The target is a ricin B lectin domain-containing protein from Saccharopolyspora, possibly a single domain of it: MKRARWMLGALGAMAALAMAPALPASAQTDWGYSTEITNVANGAHWTVQPSSQVVSSSTLPMELLGQNAQWRVQRQFDGTVTIQNEATGKCAETTLQANEPVFIAPCQPWDENQRWNLSPRWDGVVITPAKAPHLAVVSGADQFRDTTLTLGARPFDQNGNVFDTANAVFRLNY

The starting design is a 77-residue minibinder: QSPEERIARIAARWVRRKLREFPRERADSGGGSGSGSAAARAAAARLMARLIPFVLRTIPDRRRAERILRLILRELQ

All structures and binding outcomes here are computed predictions, not measurements.

Q: True or false: Arg46His makes the starting design a weaker binder?

A: True, it is predicted to become weaker. Arg46, in the binder's second helix, rests against the target's Phe144, and with histidine the binder cannot be placed reliably. Arginine's long side chain may cover that aromatic ring better. The starting design remains the parent, the best design so far, on which the next trial builds.

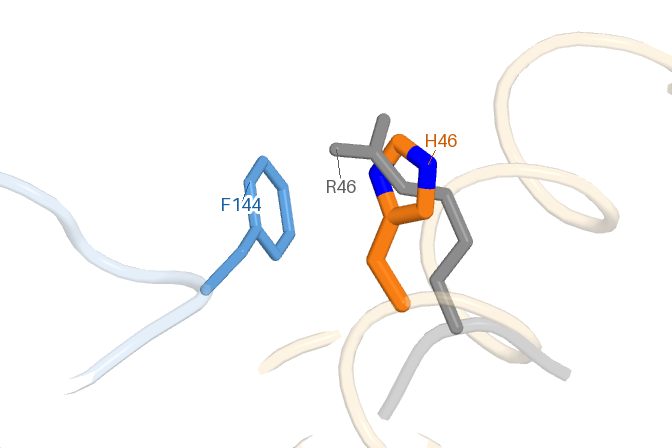
Arg46His beside the target's Phe144, with the old side chain gray, the new one orange and target residues blue. Each close-up shows one of several predicted models, with close polar atoms joined by dashes; the text goes by what most predictions agree on, which may be fewer bonds.

Q: Would ordering Leu51Ser give me a better binder than I have now?

A: No, a worse binder is predicted. Leu51, in the second helix, only grazes the target's Leu60 and Leu64, yet serine leaves the modelled complex uncertain. A small polar group probably suits these greasy neighbors poorly, or supports the binder's fold less well.

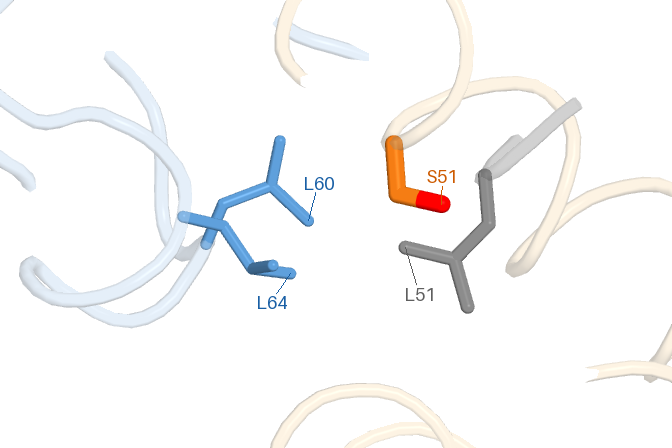
Leu51Ser beside the target's Leu60 and Leu64.

Q: Does Arg57Met damage binding to the target?

A: It does; predicted binding suffers. Arg57, in the second helix, hydrogen-bonds to the target's Gln49 and leans on its Pro50. Methionine keeps much of the length but cannot donate that bond, which may be why no dependable binding arrangement emerges.

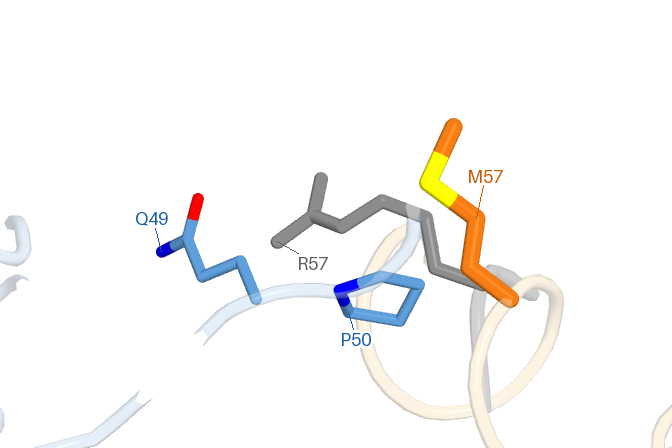
Arg57Met with the target's Gln49 and Pro50.

Q: True or false: Trp14Gln weakens the binder?

A: True, it is weaker in the prediction. Trp14, in the first helix, hydrogen-bonds to the target's backbone at Thr59 and lies against its Leu60 and Pro61. The variant has no clear placement. Glutamine can also donate a hydrogen bond, so the broad ring is probably the greater loss.

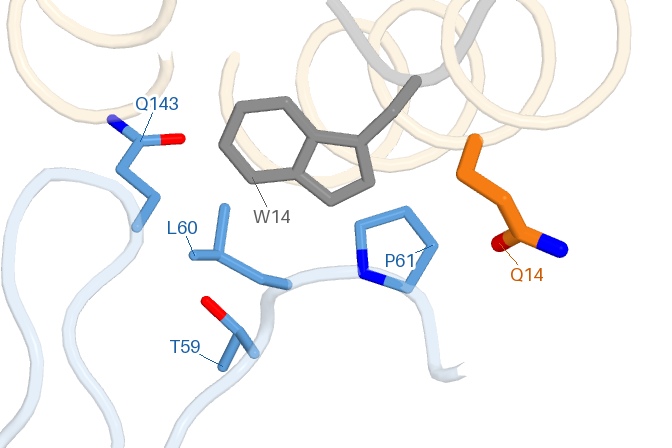
Trp14Gln with the target's Thr59, Leu60, Pro61 and Gln143.

Q: Would Arg57Val give me a better binder than the parent?

A: No, a worse one is expected, and the model is unsure where it sits. Valine cannot replace arginine's hydrogen bond to the target's Gln49 and may be too short to reach its Pro50. Its branched shape also tends to suit helices poorly.

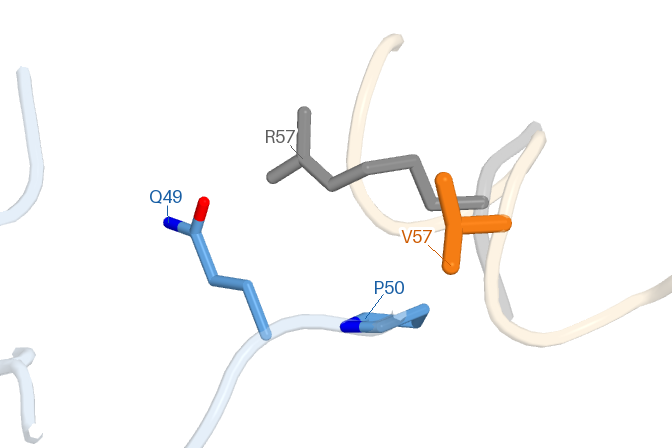
Arg57Val, laid onto the earlier design's pose, with the target's Gln49 and Pro50.

Q: Does Arg17Leu harm binding?

A: It doesn't; computed binding is stable. Arg17, in the first helix, merely brushes the target's Pro61, and leucine makes no consistent contact. The position appears peripheral, and the parent keeps its arginine.

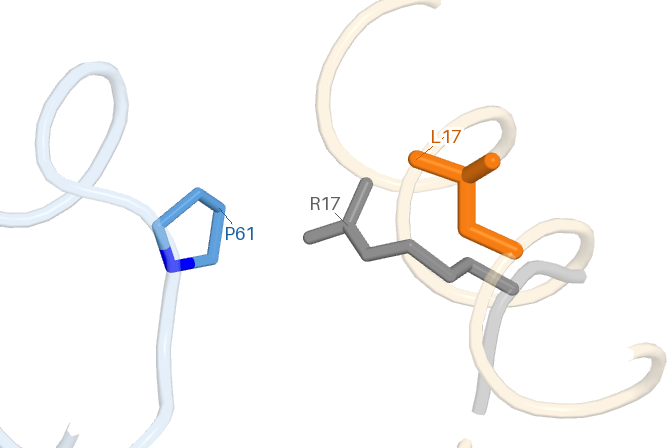
Arg17Leu near the target's Pro61.

Q: True or false: Lys18Met makes a weaker binder?

A: False; its predicted binding barely shifts. Lys18, in the first helix, skims the target's Thr59 and Gln143. Methionine settles against the target's Gln143 and Phe144, while the binder's Trp14 gains packing with Thr59. These added contacts bring no clear benefit, and the substitution is not kept.

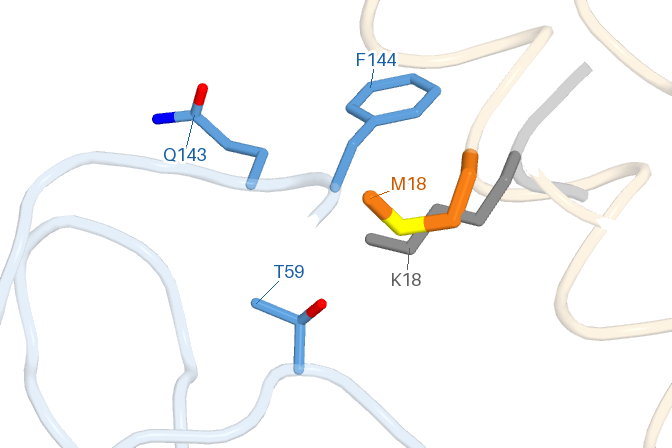
Lys18Met with the target's Thr59, Gln143 and Phe144.

Q: Would ordering Arg50His get me a better binder?

A: Yes, a better binder is predicted. Arg50, in the second helix, engages the target widely: hydrogen bonds to Ser58, Thr59 and the Gln143 backbone, a salt bridge to Asp146, and packing against Leu60, Gln143, Phe144 and Arg145. Histidine still meets Leu60, Phe144 and Arg145, and hydrogen-bonds to both the side chain and backbone of Asp146. The binder's Trp14 also gains packing with the target's Thr59.

A compact, largely neutral ring may satisfy the target's Asp146 without placing another positive charge beside its Arg145. This variant becomes the parent.

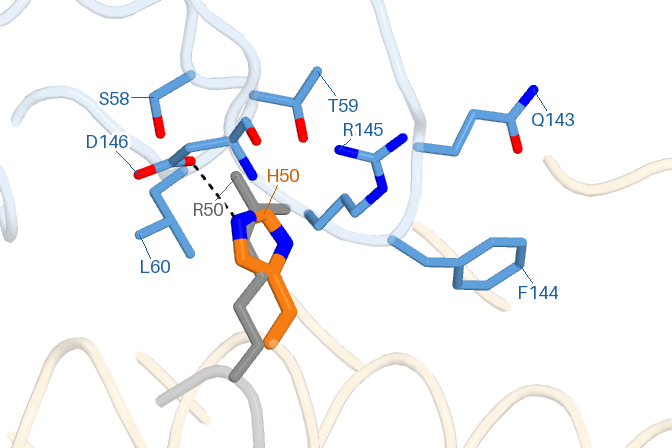
Arg50His among the target's Ser58, Thr59, Leu60 and Gln143 through Asp146.

Q: Does Arg57His damage binding?

A: It doesn't; modelled binding holds steady. In this parent, Arg57 rests against the target's Gln49 and Pro50 without its earlier hydrogen bond, so there may be less to lose. Histidine keeps only the Pro50 contact, and the binder shifts.

The binder's His50, Leu51 and Phe54 gain packing with the target's Asp146, Leu64 and Thr47, respectively. Meanwhile, its Ile10 and Phe54 leave Leu64, and His50 loses its bond to the Asp146 backbone. The exchanges seem to cancel, and the parent stays.

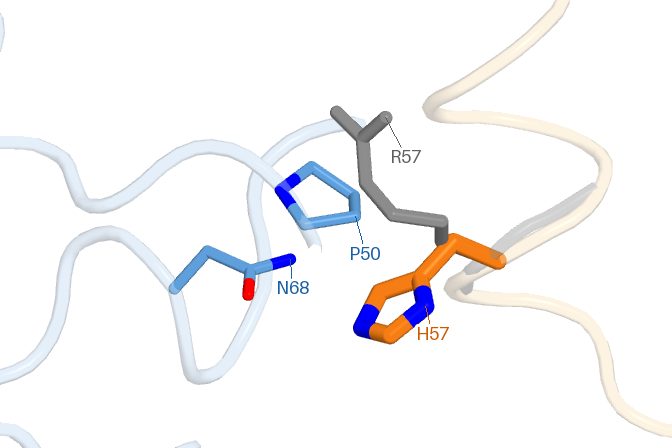
Arg57His with the target's Pro50 and Asn68, the old binder laid onto the new pose.

Q: True or false: Phe54His weakens binding to the target?

A: False, it is predicted to become far stronger. Phe54, in the second helix, lies against the target's Leu60, Leu64 and Leu65. Histidine retains Leu60 and Leu65 and adds a hydrogen bond to the target's Asp146. A polar ring plausibly suits this border between leucines and an acid.

The binder also shifts. Its Arg6 forms a salt bridge with the target's Glu63, its Ile10 moves from the target's Leu64 to Pro61, and its Lys18 meets the target's Gln143, although His50 loses its hydrogen bonds to Asp146. The gain may reflect this whole rearrangement. The new parent carries both histidines.

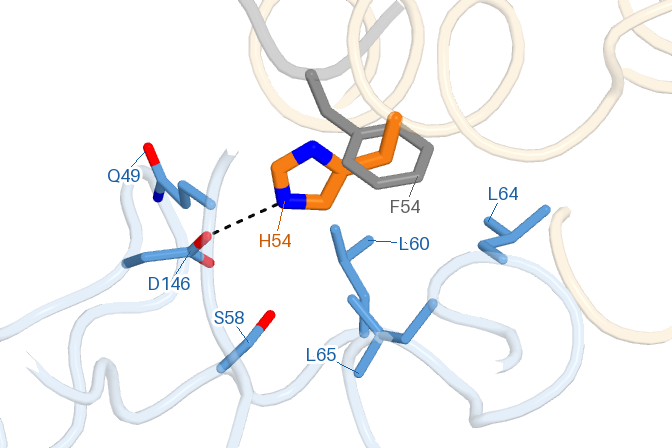
Phe54His among the target's Gln49, Ser58, Leu60, Leu64, Leu65 and Asp146.

Q: Would Val15Ala give me a better binder than I have now?

A: No, a far worse one is predicted. Neither residue at this first-helix position makes lasting contact with the target, but the binder's His54 loses the target's Leu65, and its Val55 loses the target's Leu64. Valine may help hold the helices in register, though the contacts alone do not explain so large a drop.

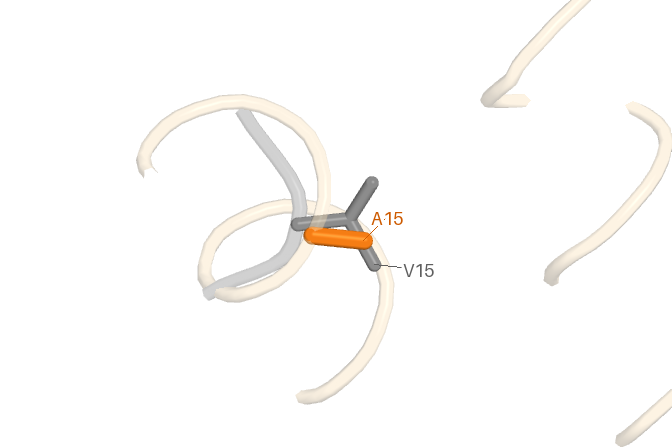
Val15Ala, with no target residue close enough to be drawn.

Q: Does Ala11Met hurt binding?

A: It does; predicted binding suffers badly. Ala11, in the first helix, just reaches the target's Leu64, whereas methionine presses against its Pro61, Glu63 and Leu64. The binder's His54 trades the target's Leu65 for Gln49 and Leu64, and its Arg57 gains a hydrogen bond to Gln49. However, the binder's Arg6 loses its salt bridge, and its Phe22 leaves the target's Gln143. The extra bulk may push the binder out of a better fit.

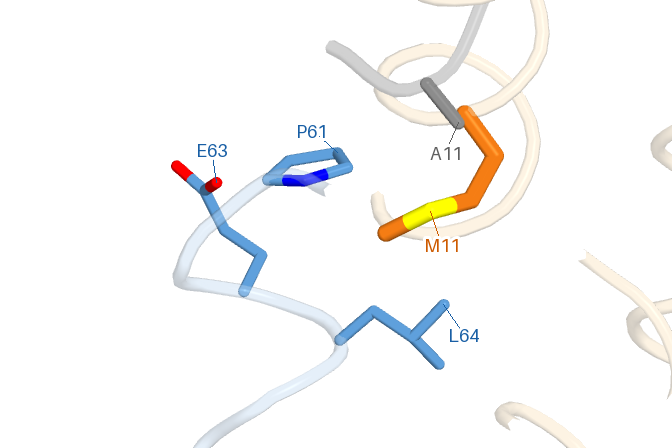
Ala11Met with the target's Pro61, Glu63 and Leu64.

Q: True or false: Glu21Asp makes the binder weaker?

A: False; computed binding hardly moves. Glu21, in the first helix, brushes the target's Gln143, while the shorter aspartate has no regular partner. The binder's Phe22 and Val55 lose touch with the target's Gln143 and Leu64, respectively, at little apparent cost. The parent is unchanged.

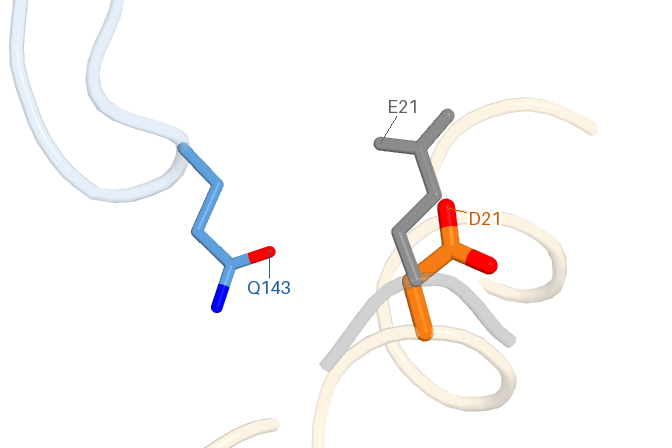
Glu21Asp near the target's Gln143.

Q: Would ordering Arg6Val improve on the parent?

A: No, a much worse binder is expected. Arg6, in the first helix, pairs with the target's Glu63, whereas valine makes no persistent contact. The binder's Ile10 also loses the target's Pro61, and its Lys18 and Leu47 lose the target's Gln143. New hydrogen bonds from the binder's histidines do not compensate, suggesting that the salt bridge helps set the binder's orientation.

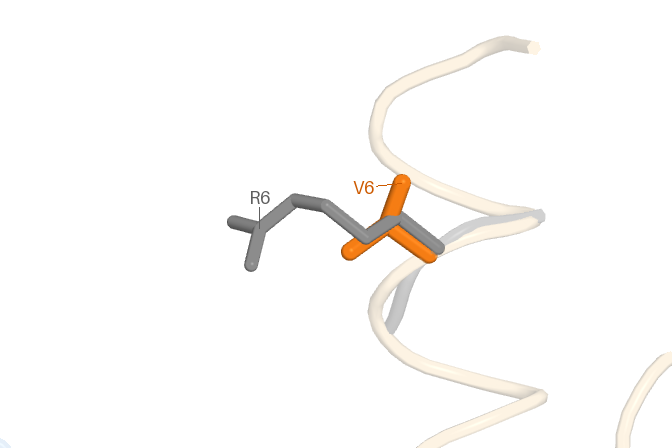
Arg6Val, the old binder laid onto the new pose, with no target residue close enough to be drawn.

Q: Does Ile7Phe damage binding to the target?

A: It does; modelled binding falls sharply. Ile7, in the first helix, lightly touches the target's Glu63 and Leu64. Phenylalanine and the binder's Ile10 now both lean on Leu64, while its His50 and His54 gain hydrogen bonds to the target's Asp146 and Leu64 backbone, respectively.

However, the Arg6 salt bridge disappears, and the binder's Ile10 and Lys18 leave the target's Pro61 and Gln143. As at position 11, added bulk seems to unseat the helix.

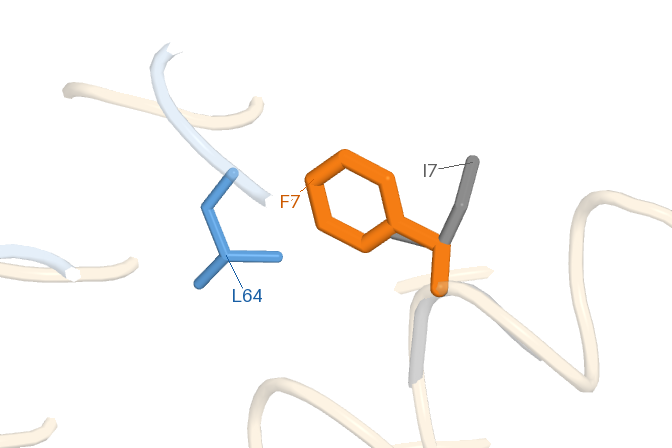
Ile7Phe with the target's Leu64, the old binder laid onto the new pose.

Q: True or false: Lys18Phe makes a weaker binder?

A: False, it is predicted to bind more strongly. Lys18 now rests on the target's Gln143, and phenylalanine covers both that residue and the target's Thr59. The binder's Trp14 gains a hydrogen bond to Thr59, and its His50 regains one to the target's Asp146.

A rigid ring may span this surface better than a flexible chain, although methionine, which made little difference, was tried in an earlier parent. Lys18Phe is carried forward.

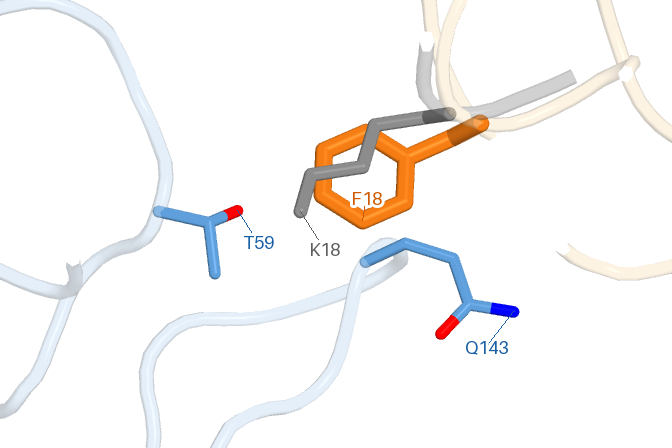
Lys18Phe with the target's Thr59 and Gln143.

Q: Would Glu25Tyr give me a better binder?

A: No, a far worse one is predicted. Glu25 lies in a binder loop with no consistent hold on the target, yet tyrosine leaves the binder without a trustworthy placement. The contacts do not explain this result.

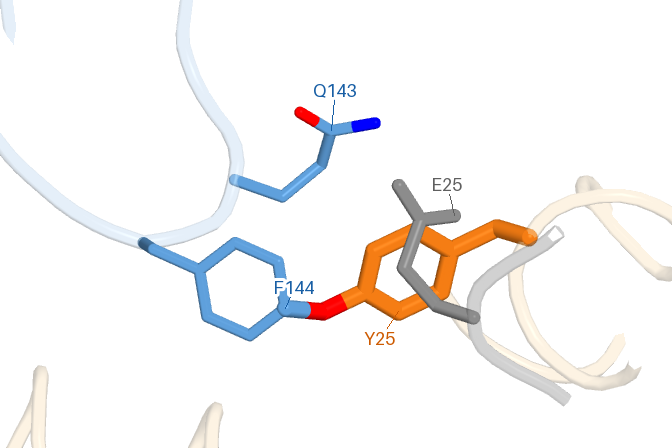
Glu25Tyr with the target's Gln143 and Phe144.

Q: Does Ala44Arg harm binding?

A: It doesn't; predicted binding is stable. Neither side chain at this second-helix position regularly meets the target, so arginine may simply point into solvent. The substitution is not kept.

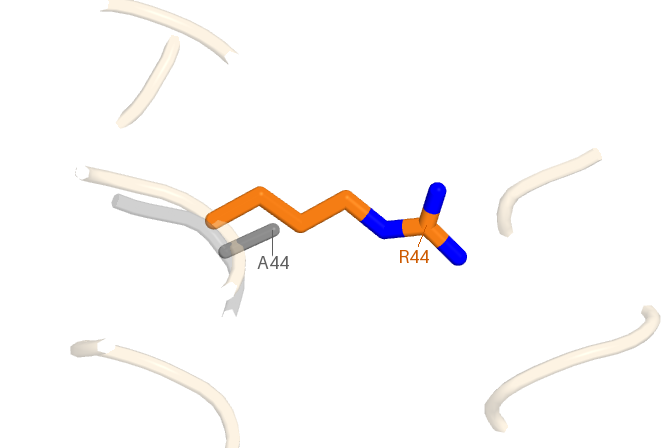
Ala44Arg, with no target residue close enough to be drawn.

Q: Which design comes out best?

A: The one carrying Lys18Phe, Arg50His and Phe54His. It is predicted to bind far better than the starting design, and its interface is modelled with confidence.

Its sequence is: QSPEERIARIAARWVRRFLREFPRERADSGGGSGSGSAAARAAAARLMAHLIPHVLRTIPDRRRAERILRLILRELQ

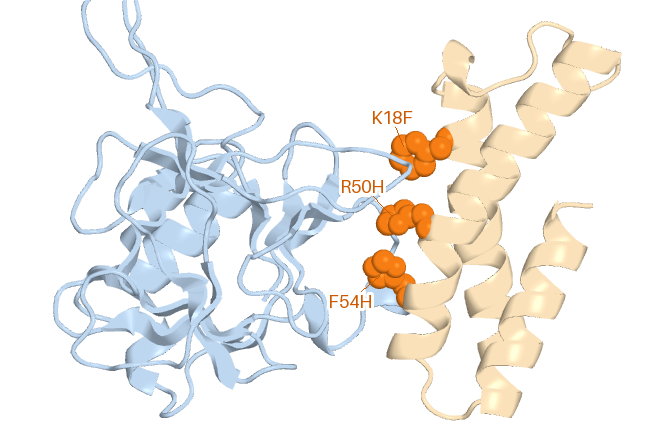
The whole final complex, with the target pale blue, the binder pale orange and the side chains that differ from the start as orange spheres.

Q: What does this target want from a binder?

A: On the binder's second helix, the predictions favor compact polar rings. His50 and His54 both hydrogen-bond to the target's Asp146 while lying against its Leu60. Around them, the favored residues are Arg46 against the target's Phe144, hydrophobic Leu51 against its Leu60 and Leu64, and Arg57 beside its Gln49 and Pro50, where histidine is tolerated in one parent.

On the first helix, they favor a positive Arg6 opposite the target's Glu63, the broad ring of Trp14 over its Thr59, Leu60 and Pro61, and aromatic Phe18 across its Thr59 and Gln143. Binder positions 17, 21 and 44 tolerate the substitutions tried.

The predictions disfavor extra bulk at binder positions 7 and 11, even when it adds contacts, along with smaller polar residues at 14 and 51 and nonpolar ones at 57. They also favor keeping the binder's Val15 and Glu25, where the replacements tried are costly although neither holds the target directly.